The target is a DNA helicase from Agrobacterium: MKLSTPIFQLKRRAKLMVRNNAIPLHEALDQIAREEGFARWSLLSAHIAAGSLSEDLFSRIVDGDMLLLAGRPGQGKTALGFDLLRAAADDGRQSVLFTLEMTEKQARKRIEKHAAGQRETEIMTSDEICADYIIRHLSPATPGTFAVIDYLQILDQQRHKPDLSQQVTALGEFAQKTGVIFAFISQVDRSFDPEVKRLPDMRDIRLPNLLDLGLFTKACFLNNGETQLHNVN

The starting design is a 73-residue minibinder: DEVARRFLATVEEGTAEARASVERGENVEAAQEYIEKLENLRARFQRTKNPSLRRHLLDKAIDDLEGLRRQIQ

Predicted complex (target, then binder):
Amino acid sequence: MKLSTPIFQLKRRAKLMVRNNAIPLHEALDQIAREEGFARWSLLSAHIAAGSLSEDLFSRIVDGDMLLLAGRPGQGKTALGFDLLRAAADDGRQSVLFTLEMTEKQARKRIEKHAAGQRETEIMTSDEICADYIIRHLSPATPGTFAVIDYLQILDQQRHKPDLSQQVTALGEFAQKTGVIFAFISQVDRSFDPEVKRLPDMRDIRLPNLLDLGLFTKACFLNNGETQLHNVN
Amino acid sequence: DEVARRFLATVEEGTAEARASVERGENVEAAQEYIEKLENLRARFQRTKNPSLRRHLLDKAIDDLEGLRRQIQ
Repeated sequence: MKLSTPIFQLKRRAKLMVRNNAIPLHEALDQIAREEGFARWSLLSAHIAAGSLSEDLFSRIVDGDMLLLAGRPGQGKTALGFDLLRAAADDGRQSVLFTLEMTEKQARKRIEKHAAGQRETEIMTSDEICADYIIRHLSPATPGTFAVIDYLQILDQQRHKPDLSQQVTALGEFAQKTGVIFAFISQVDRSFDPEVKRLPDMRDIRLPNLLDLGLFTKACFLNNGETQLHNVN
Repeated sequence: DEVARRFLATVEEGTAEARASVERGENVEAAQEYIEKLENLRARFQRTKNPSLRRHLLDKAIDDLEGLRRQIQ
């Protein structure tokens, strides 16, 4: 979801609404958020925080990185993945999305292009997505190619394929060899309690099998508009 | 089977909530996006017998329902 104007202009509009309509600021912000397609300002704010994070994170990414993006549903992890795809395309890189839940049309709509002549993001929606599929598709890729996998657990869908740990290892070895960058969108386990802890950490990742989280080079955790970036190795 | 029953219930619940939001004219673009996501998950679920993929589709549908509710309240 994309804002109609920069967030500072939306905040200025809210302040004018408070002055002109004698309503609380939080009500004005929530009204503006609804006009922008968000139920409340807190959800809009979380979406924008993910976008700001994408600029910082993209500036830190190096060829061969294995990036984990983790959060509860609606916390902006998918939006962050799309922002990174846009940043990669804007930087002139090949970019690829592997997704379980979106059609090609829907994904393209969300990945808006900002510059003429940029390579379009490739969108792969096959039920056959696994490490071998990804590696085959990216075999001709150049260093710095940016791939988003929505979501990490999709790799564990083939009975005749290696365990998730072996697949992530294979992708990591491929990334190191080719300079391809992977970002994996991952679910935080439903047992994560934001009443107890403000941000999830590596222990909160839903892992159906033994997975060496040290295979990721960077991890980004999101909750309620707050983020924390870790260098894992 | 239990996964199939839970999946269908989740998708039907999410679709109904999203359509109601659209009918009220509230959060229309977001609600329509969730309808499209849930229908795509349904199509994938119907064409596969792979239990692991079916489990992942259920998990994604549950996540989508939670994300939708966060958007439309």

The site consists mostly of target loops. The binder's second helix lies along target residues Leu100 to Thr103 and reaches Asp127. Its third helix runs from the target's Tyr151 to Gln157 stretch, past Gln187, to the loop around Pro73. All structures and binding outcomes here are computed predictions, not measurements.

The first step puts tyrosine in place of both Leu41 and Asp59 of the binder, and predicted binding is about as strong as in the starting design. Tyr41 rests against the target's Glu101, as leucine does, and adds a hydrogen bond to it. Asp59 only grazes the target, and Tyr59 finds no lasting partner. Neither change is kept.

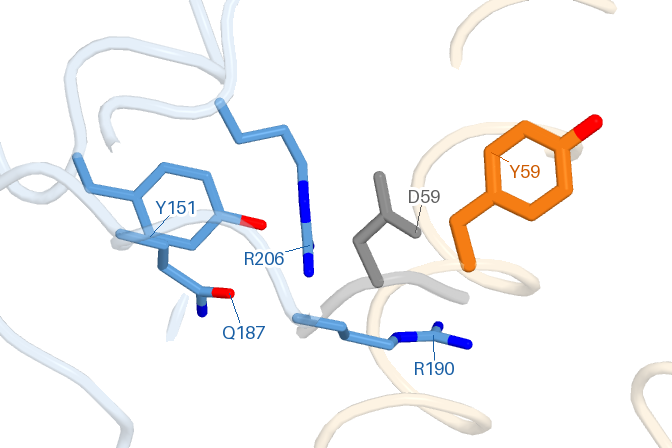
Tyrosine in place of Asp59 near the target's Tyr151, Gln187 and Arg190, with the old side chain gray, the new one orange and target residues blue. The close-ups each come from a single predicted structure, whose polar contacts are dashed; the text goes by what most predictions agree on, which may be fewer bonds.

In silico, lysine in place of Asn40 with serine in place of Leu53 should lower affinity sharply. Asn40 hydrogen-bonds to the target backbone at Leu100 and Glu101, while Leu53 leans on the target's Asp127 and Gln157. The variant cannot be placed reliably on the target, and either loss could be responsible.

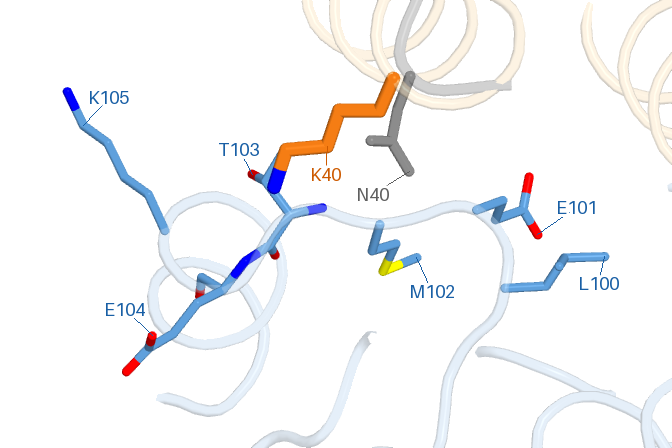
Lysine in place of Asn40, laid onto the earlier design's pose beside target residues Leu100 to Lys105.

The modeled complex suggests that glycine in place of Ala30 leaves binding essentially unchanged. Neither residue makes steady contact with the target from this spot on the second helix, which probably explains the indifference. Alanine stays.

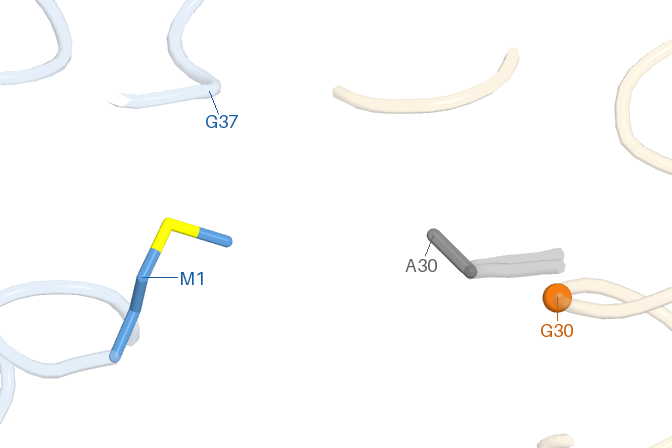
Glycine in place of Ala30, with the target's Met1 and Gly37.

Glutamate in place of Lys60 seems to hurt predicted binding badly. Lys60, on the third helix, lies against the target's Glu101 and Tyr151 and forms salt bridges with Glu101 and Asp150. The variant has no dependable pose, but an acid between those two acids would plausibly be repelled.

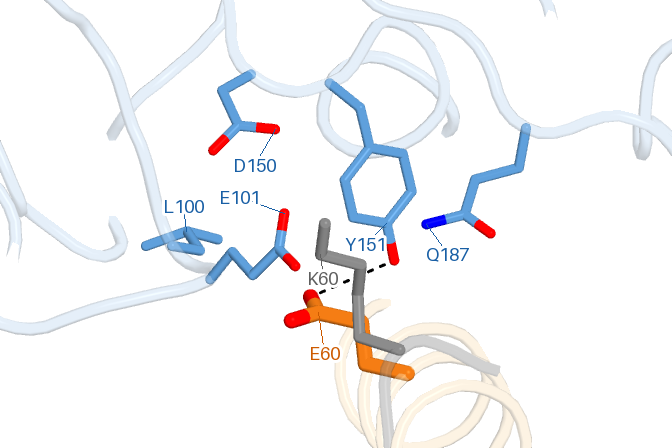
Glutamate in place of Lys60, near the target's Glu101, Asp150 and Tyr151.

With arginine in place of Lys60 and glutamate in place of Gln71, the target is expected to be bound less well than by the starting design. Arginine preserves the positive charge, and Gln71 only brushes the target's Ala39 and Leu43. The broader arginine head may fit poorly, but the pose is uncertain and the two changes cannot be separated.

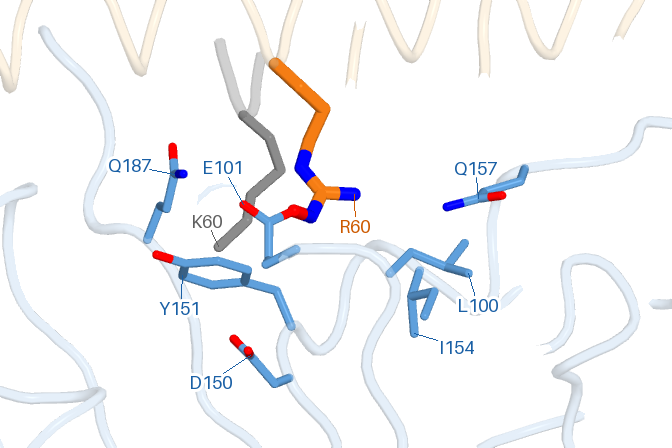
Arginine in place of Lys60, among the target's Glu101, Asp150, Tyr151 and Ile154.

Tyrosine in place of Lys37 is likely a setback. Lys37, on the second helix, touches the target's Glu101 but also sits near the like charge of its Arg110. With no reliable pose for the variant, one can only infer that a flexible, positive side chain beside that glutamate is worth more than relief from the repulsion.

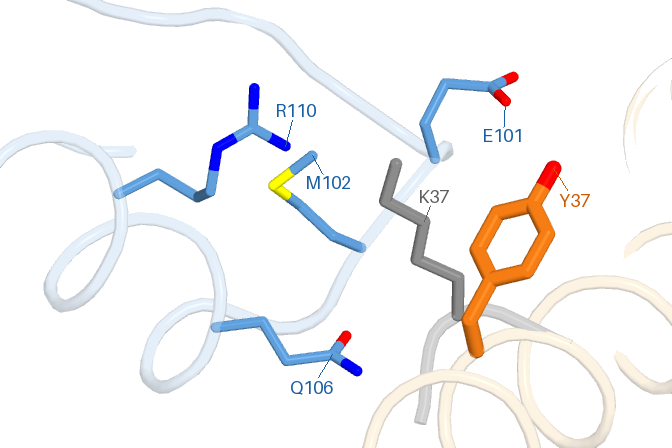
Tyrosine in place of Lys37, near the target's Glu101, Met102 and Arg110.

In the variant with leucine in place of Lys60, predicted binding is stronger than in the starting design. Leucine gives up both salt bridges and keeps the contact with the target's Tyr151, while the backbone of binder Glu36 gains a hydrogen bond to the target's Gln106. Nonpolar packing on the aromatic ring may matter more here than ion pairs, which must pay for shedding water. This becomes the best design so far.

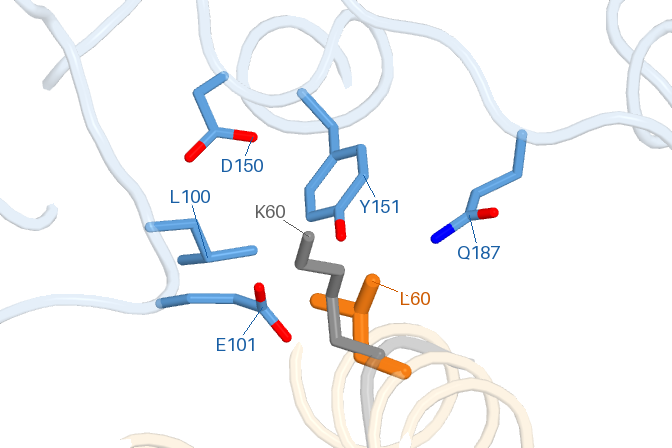
Leucine in place of Lys60, near the target's Glu101, Asp150 and Tyr151.

In silico, leucine in place of Pro51 should not appreciably alter affinity. At the start of the third helix, proline scarcely reaches the target's Arg159, and leucine holds no contact at all. Nearby binder residues gain contacts without evident benefit, and proline stays.

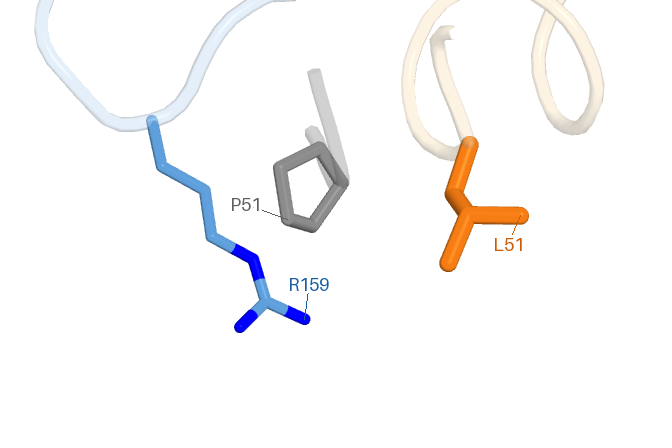
Leucine in place of Pro51, with the target's Arg159.

The modeled complex suggests that glutamate in place of Ile62, together with valine in place of Arg70, tightens binding. Where Ile62 simply rests against the target's Arg190, Glu62 forms a salt bridge with it. Arg70's hydrogen bond to the target backbone at Pro73 gives way to one between the Val70 backbone and the target's Arg40. Either change could supply the gain, and both are carried forward.

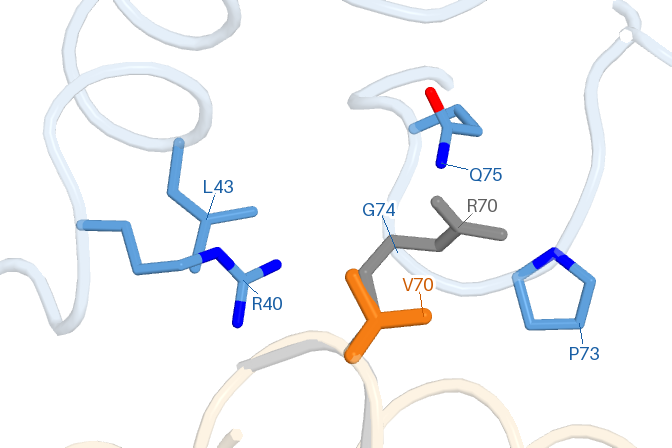
Valine in place of Arg70, with the old binder laid onto the new pose near the target's Arg40, Pro73 and Gly74.

Aspartate in place of Glu33 with alanine in place of Arg44 seems to hurt modeled binding severely. Asp33 retains the salt bridge to the target's Arg110. Alanine, however, loses everything Arg44 provides: hydrogen bonds to the target backbone at Leu100 and Thr125, packing against both, and a salt bridge with the target's Asp127. That loss is the likelier cause, though it is not tested alone.

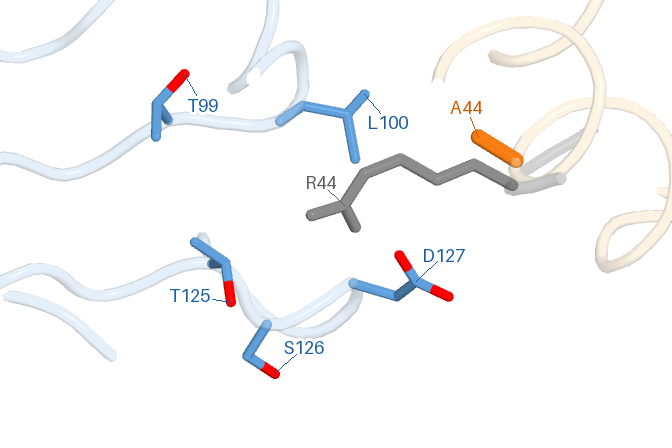
Alanine in place of Arg44, near the target's Leu100, Thr125 and Asp127.

With methionine in place of Leu41 and isoleucine in place of His56, the target is predicted to be bound better than by the best design so far. Met41 lies against the target's Glu101, much as leucine does. His56 hydrogen-bonds to the target backbone at Gln153 and Asp156, whereas Ile56 nestles against the target's Ile154 and Gln157. A branched nonpolar side chain may suit that patch, although the credit belongs to the pair. Both changes are kept.

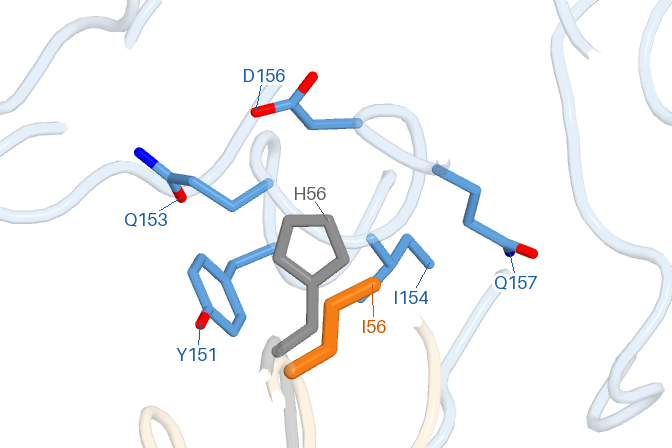
Isoleucine in place of His56, among the target's Gln153, Ile154, Asp156 and Gln157.

Glutamine in place of Glu36 with serine in place of Asp64 is likely a loss. Gln36 keeps the same packing and backbone hydrogen bond with the target's Gln106. Ser64 removes a negative charge near the target's Glu101, which would ordinarily look helpful. Binder Asn40 loses touch with the target's Met102, but the contacts do not clearly explain the result.

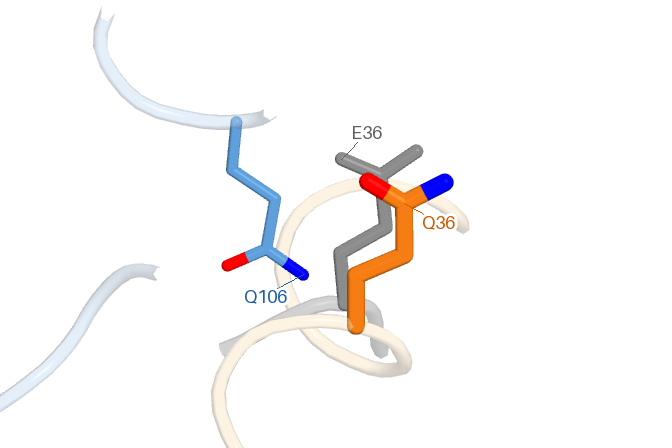
Glutamine in place of Glu36, beside the target's Gln106.

In the variant with phenylalanine in place of Lys37 and glycine in place of Asn40, computed binding is far weaker than in the best design so far. Phe37 still contacts the target's Glu101 and Met102, but without a positive charge. Glycine loses asparagine's hydrogen bonds to the target backbone and may also loosen the helix. Both changes could contribute.

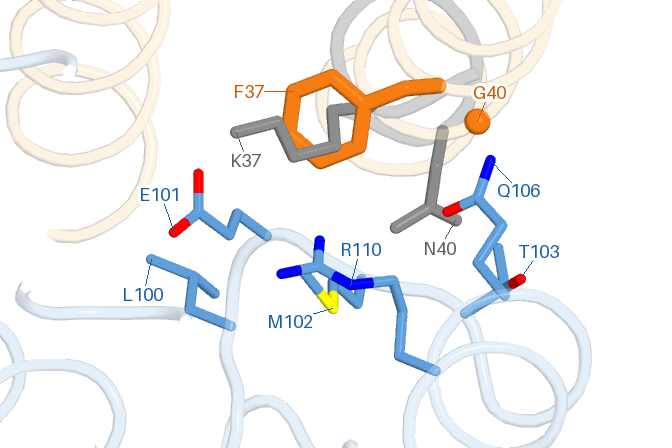
Phenylalanine in place of Lys37 and glycine in place of Asn40, along target residues Leu100 to Thr103.

In silico, valine in place of Ile56 should leave affinity about where it is. The smaller side chain still meets the target's Ile154 and touches its Gln153 instead of Gln157. Either branched nonpolar residue apparently serves, and isoleucine stays.

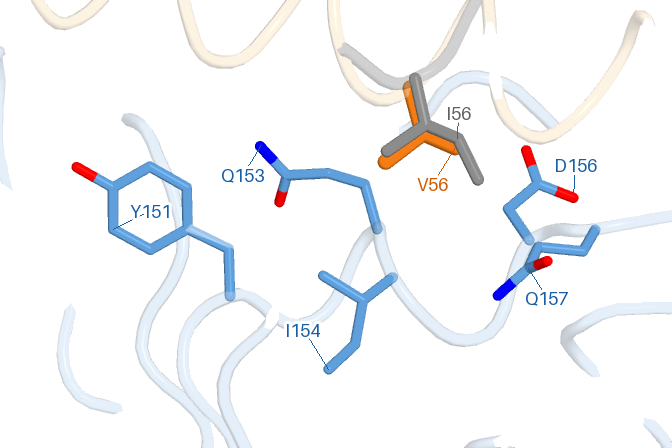
Valine in place of Ile56, near the target's Gln153, Ile154 and Gln157.

The modeled complex suggests that tyrosine in place of Glu36, with tryptophan in place of Asn40, loosens binding greatly. Position 36 still touches the target's Gln106 but loses its backbone hydrogen bond. Trp40 spreads across the target loop and bonds to its backbone at Leu100 and Met102, rather than Leu100 and Glu101. The loop may need the exact geometry of a small amide, though the paired change leaves this open.

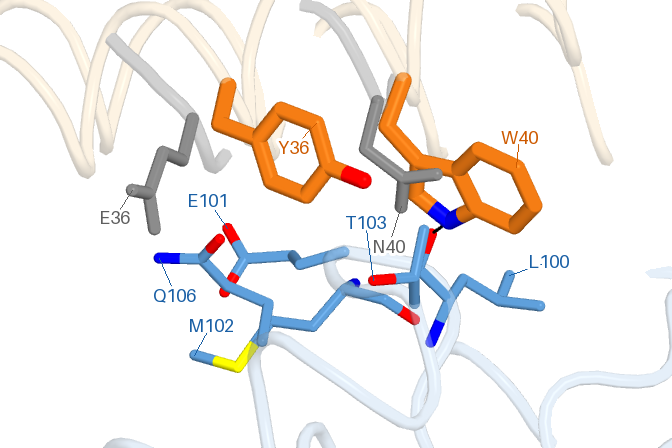
Tryptophan in place of Asn40 and tyrosine in place of Glu36, with target residues Leu100 to Thr103 and Gln106.

Methionine in place of Leu60 with alanine in place of Gln71 seems neutral for predicted binding. Met60 keeps leucine's contacts with the target's Glu101 and Tyr151 and also reaches its Leu100, consistent with a preference for nonpolar side chains here. Position 71 remains at the fringe of the interface. Neither change is kept.

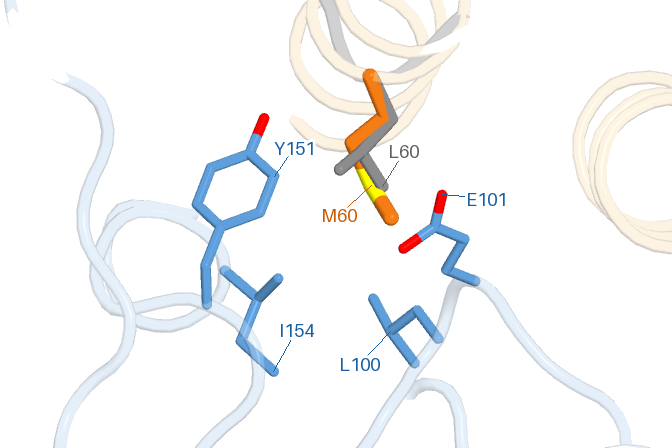
Methionine in place of Leu60, near the target's Leu100, Glu101 and Tyr151.

With histidine in place of Asp64, the target is expected to be bound worse than by the best design so far. His64 trades a like-charge approach to the target's Glu101 for a hydrogen bond and direct packing. Meanwhile binder Lys37, Asn40 and Met41 each lose a contact with that glutamate, so the new bond may come at the second helix's expense.

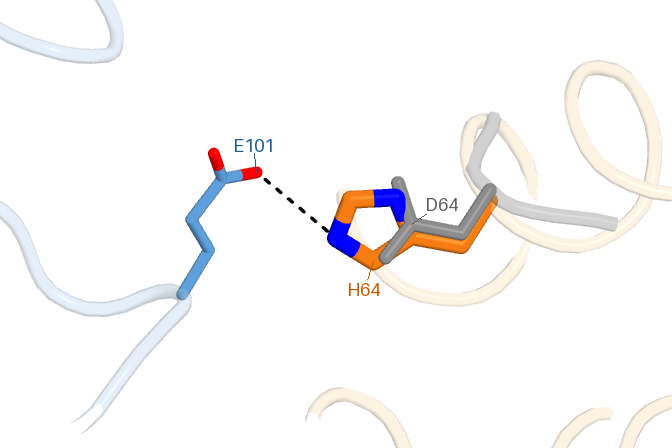
Histidine in place of Asp64, beside the target's Glu101.

The best design overall has methionine in place of Leu41, isoleucine in place of His56, leucine in place of Lys60, glutamate in place of Ile62 and valine in place of Arg70. Its interface is modeled with confidence, and it is predicted to bind far better than the starting design.

Its sequence is: DEVARRFLATVEEGTAEARASVERGENVEAAQEYIEKLENMRARFQRTKNPSLRRILLDLAEDDLEGLRVQIQ

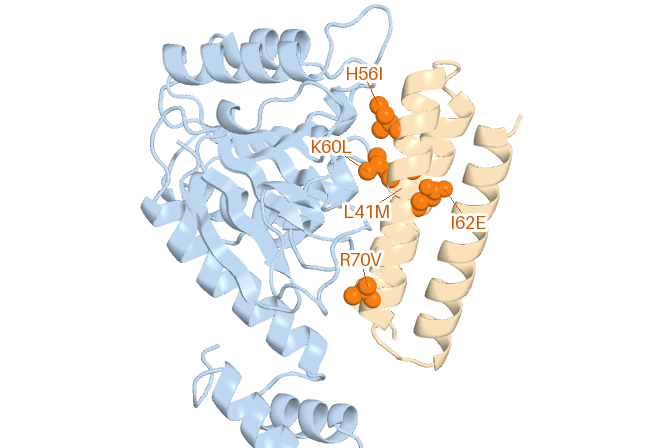
The final complex, with the target pale blue, the binder pale orange and side chains that differ from the start as orange spheres.

The predictions favor a binder whose second helix holds the target's Leu100 to Thr103 loop through polar side chains. Binder Asn40 and Arg44 hydrogen-bond to the target backbone, Arg44 also pairs with the target's Asp127, and binder Lys37 and Met41 lie against the target's Glu101. On the third helix they favor nonpolar packing: leucine or methionine at position 60 against the target's Tyr151, and isoleucine or valine at 56 against its Ile154. Farther along, binder Asp63 and Glu66, never varied, meet the target's Arg206 and Arg72. Binder Glu62 and Val70 are favored as a pair, although the Glu62 salt bridge does not persist in every model.

The predictions argue against charge at position 60, especially an acid, and against aromatic rings at 37. Every variant that replaces Asn40 or Arg44 fares far worse, though always alongside another change. Binder Asp64 is also best left alone despite its acidic neighbor on the target, since neither variant that removes this apparent repulsion is predicted to bind as well.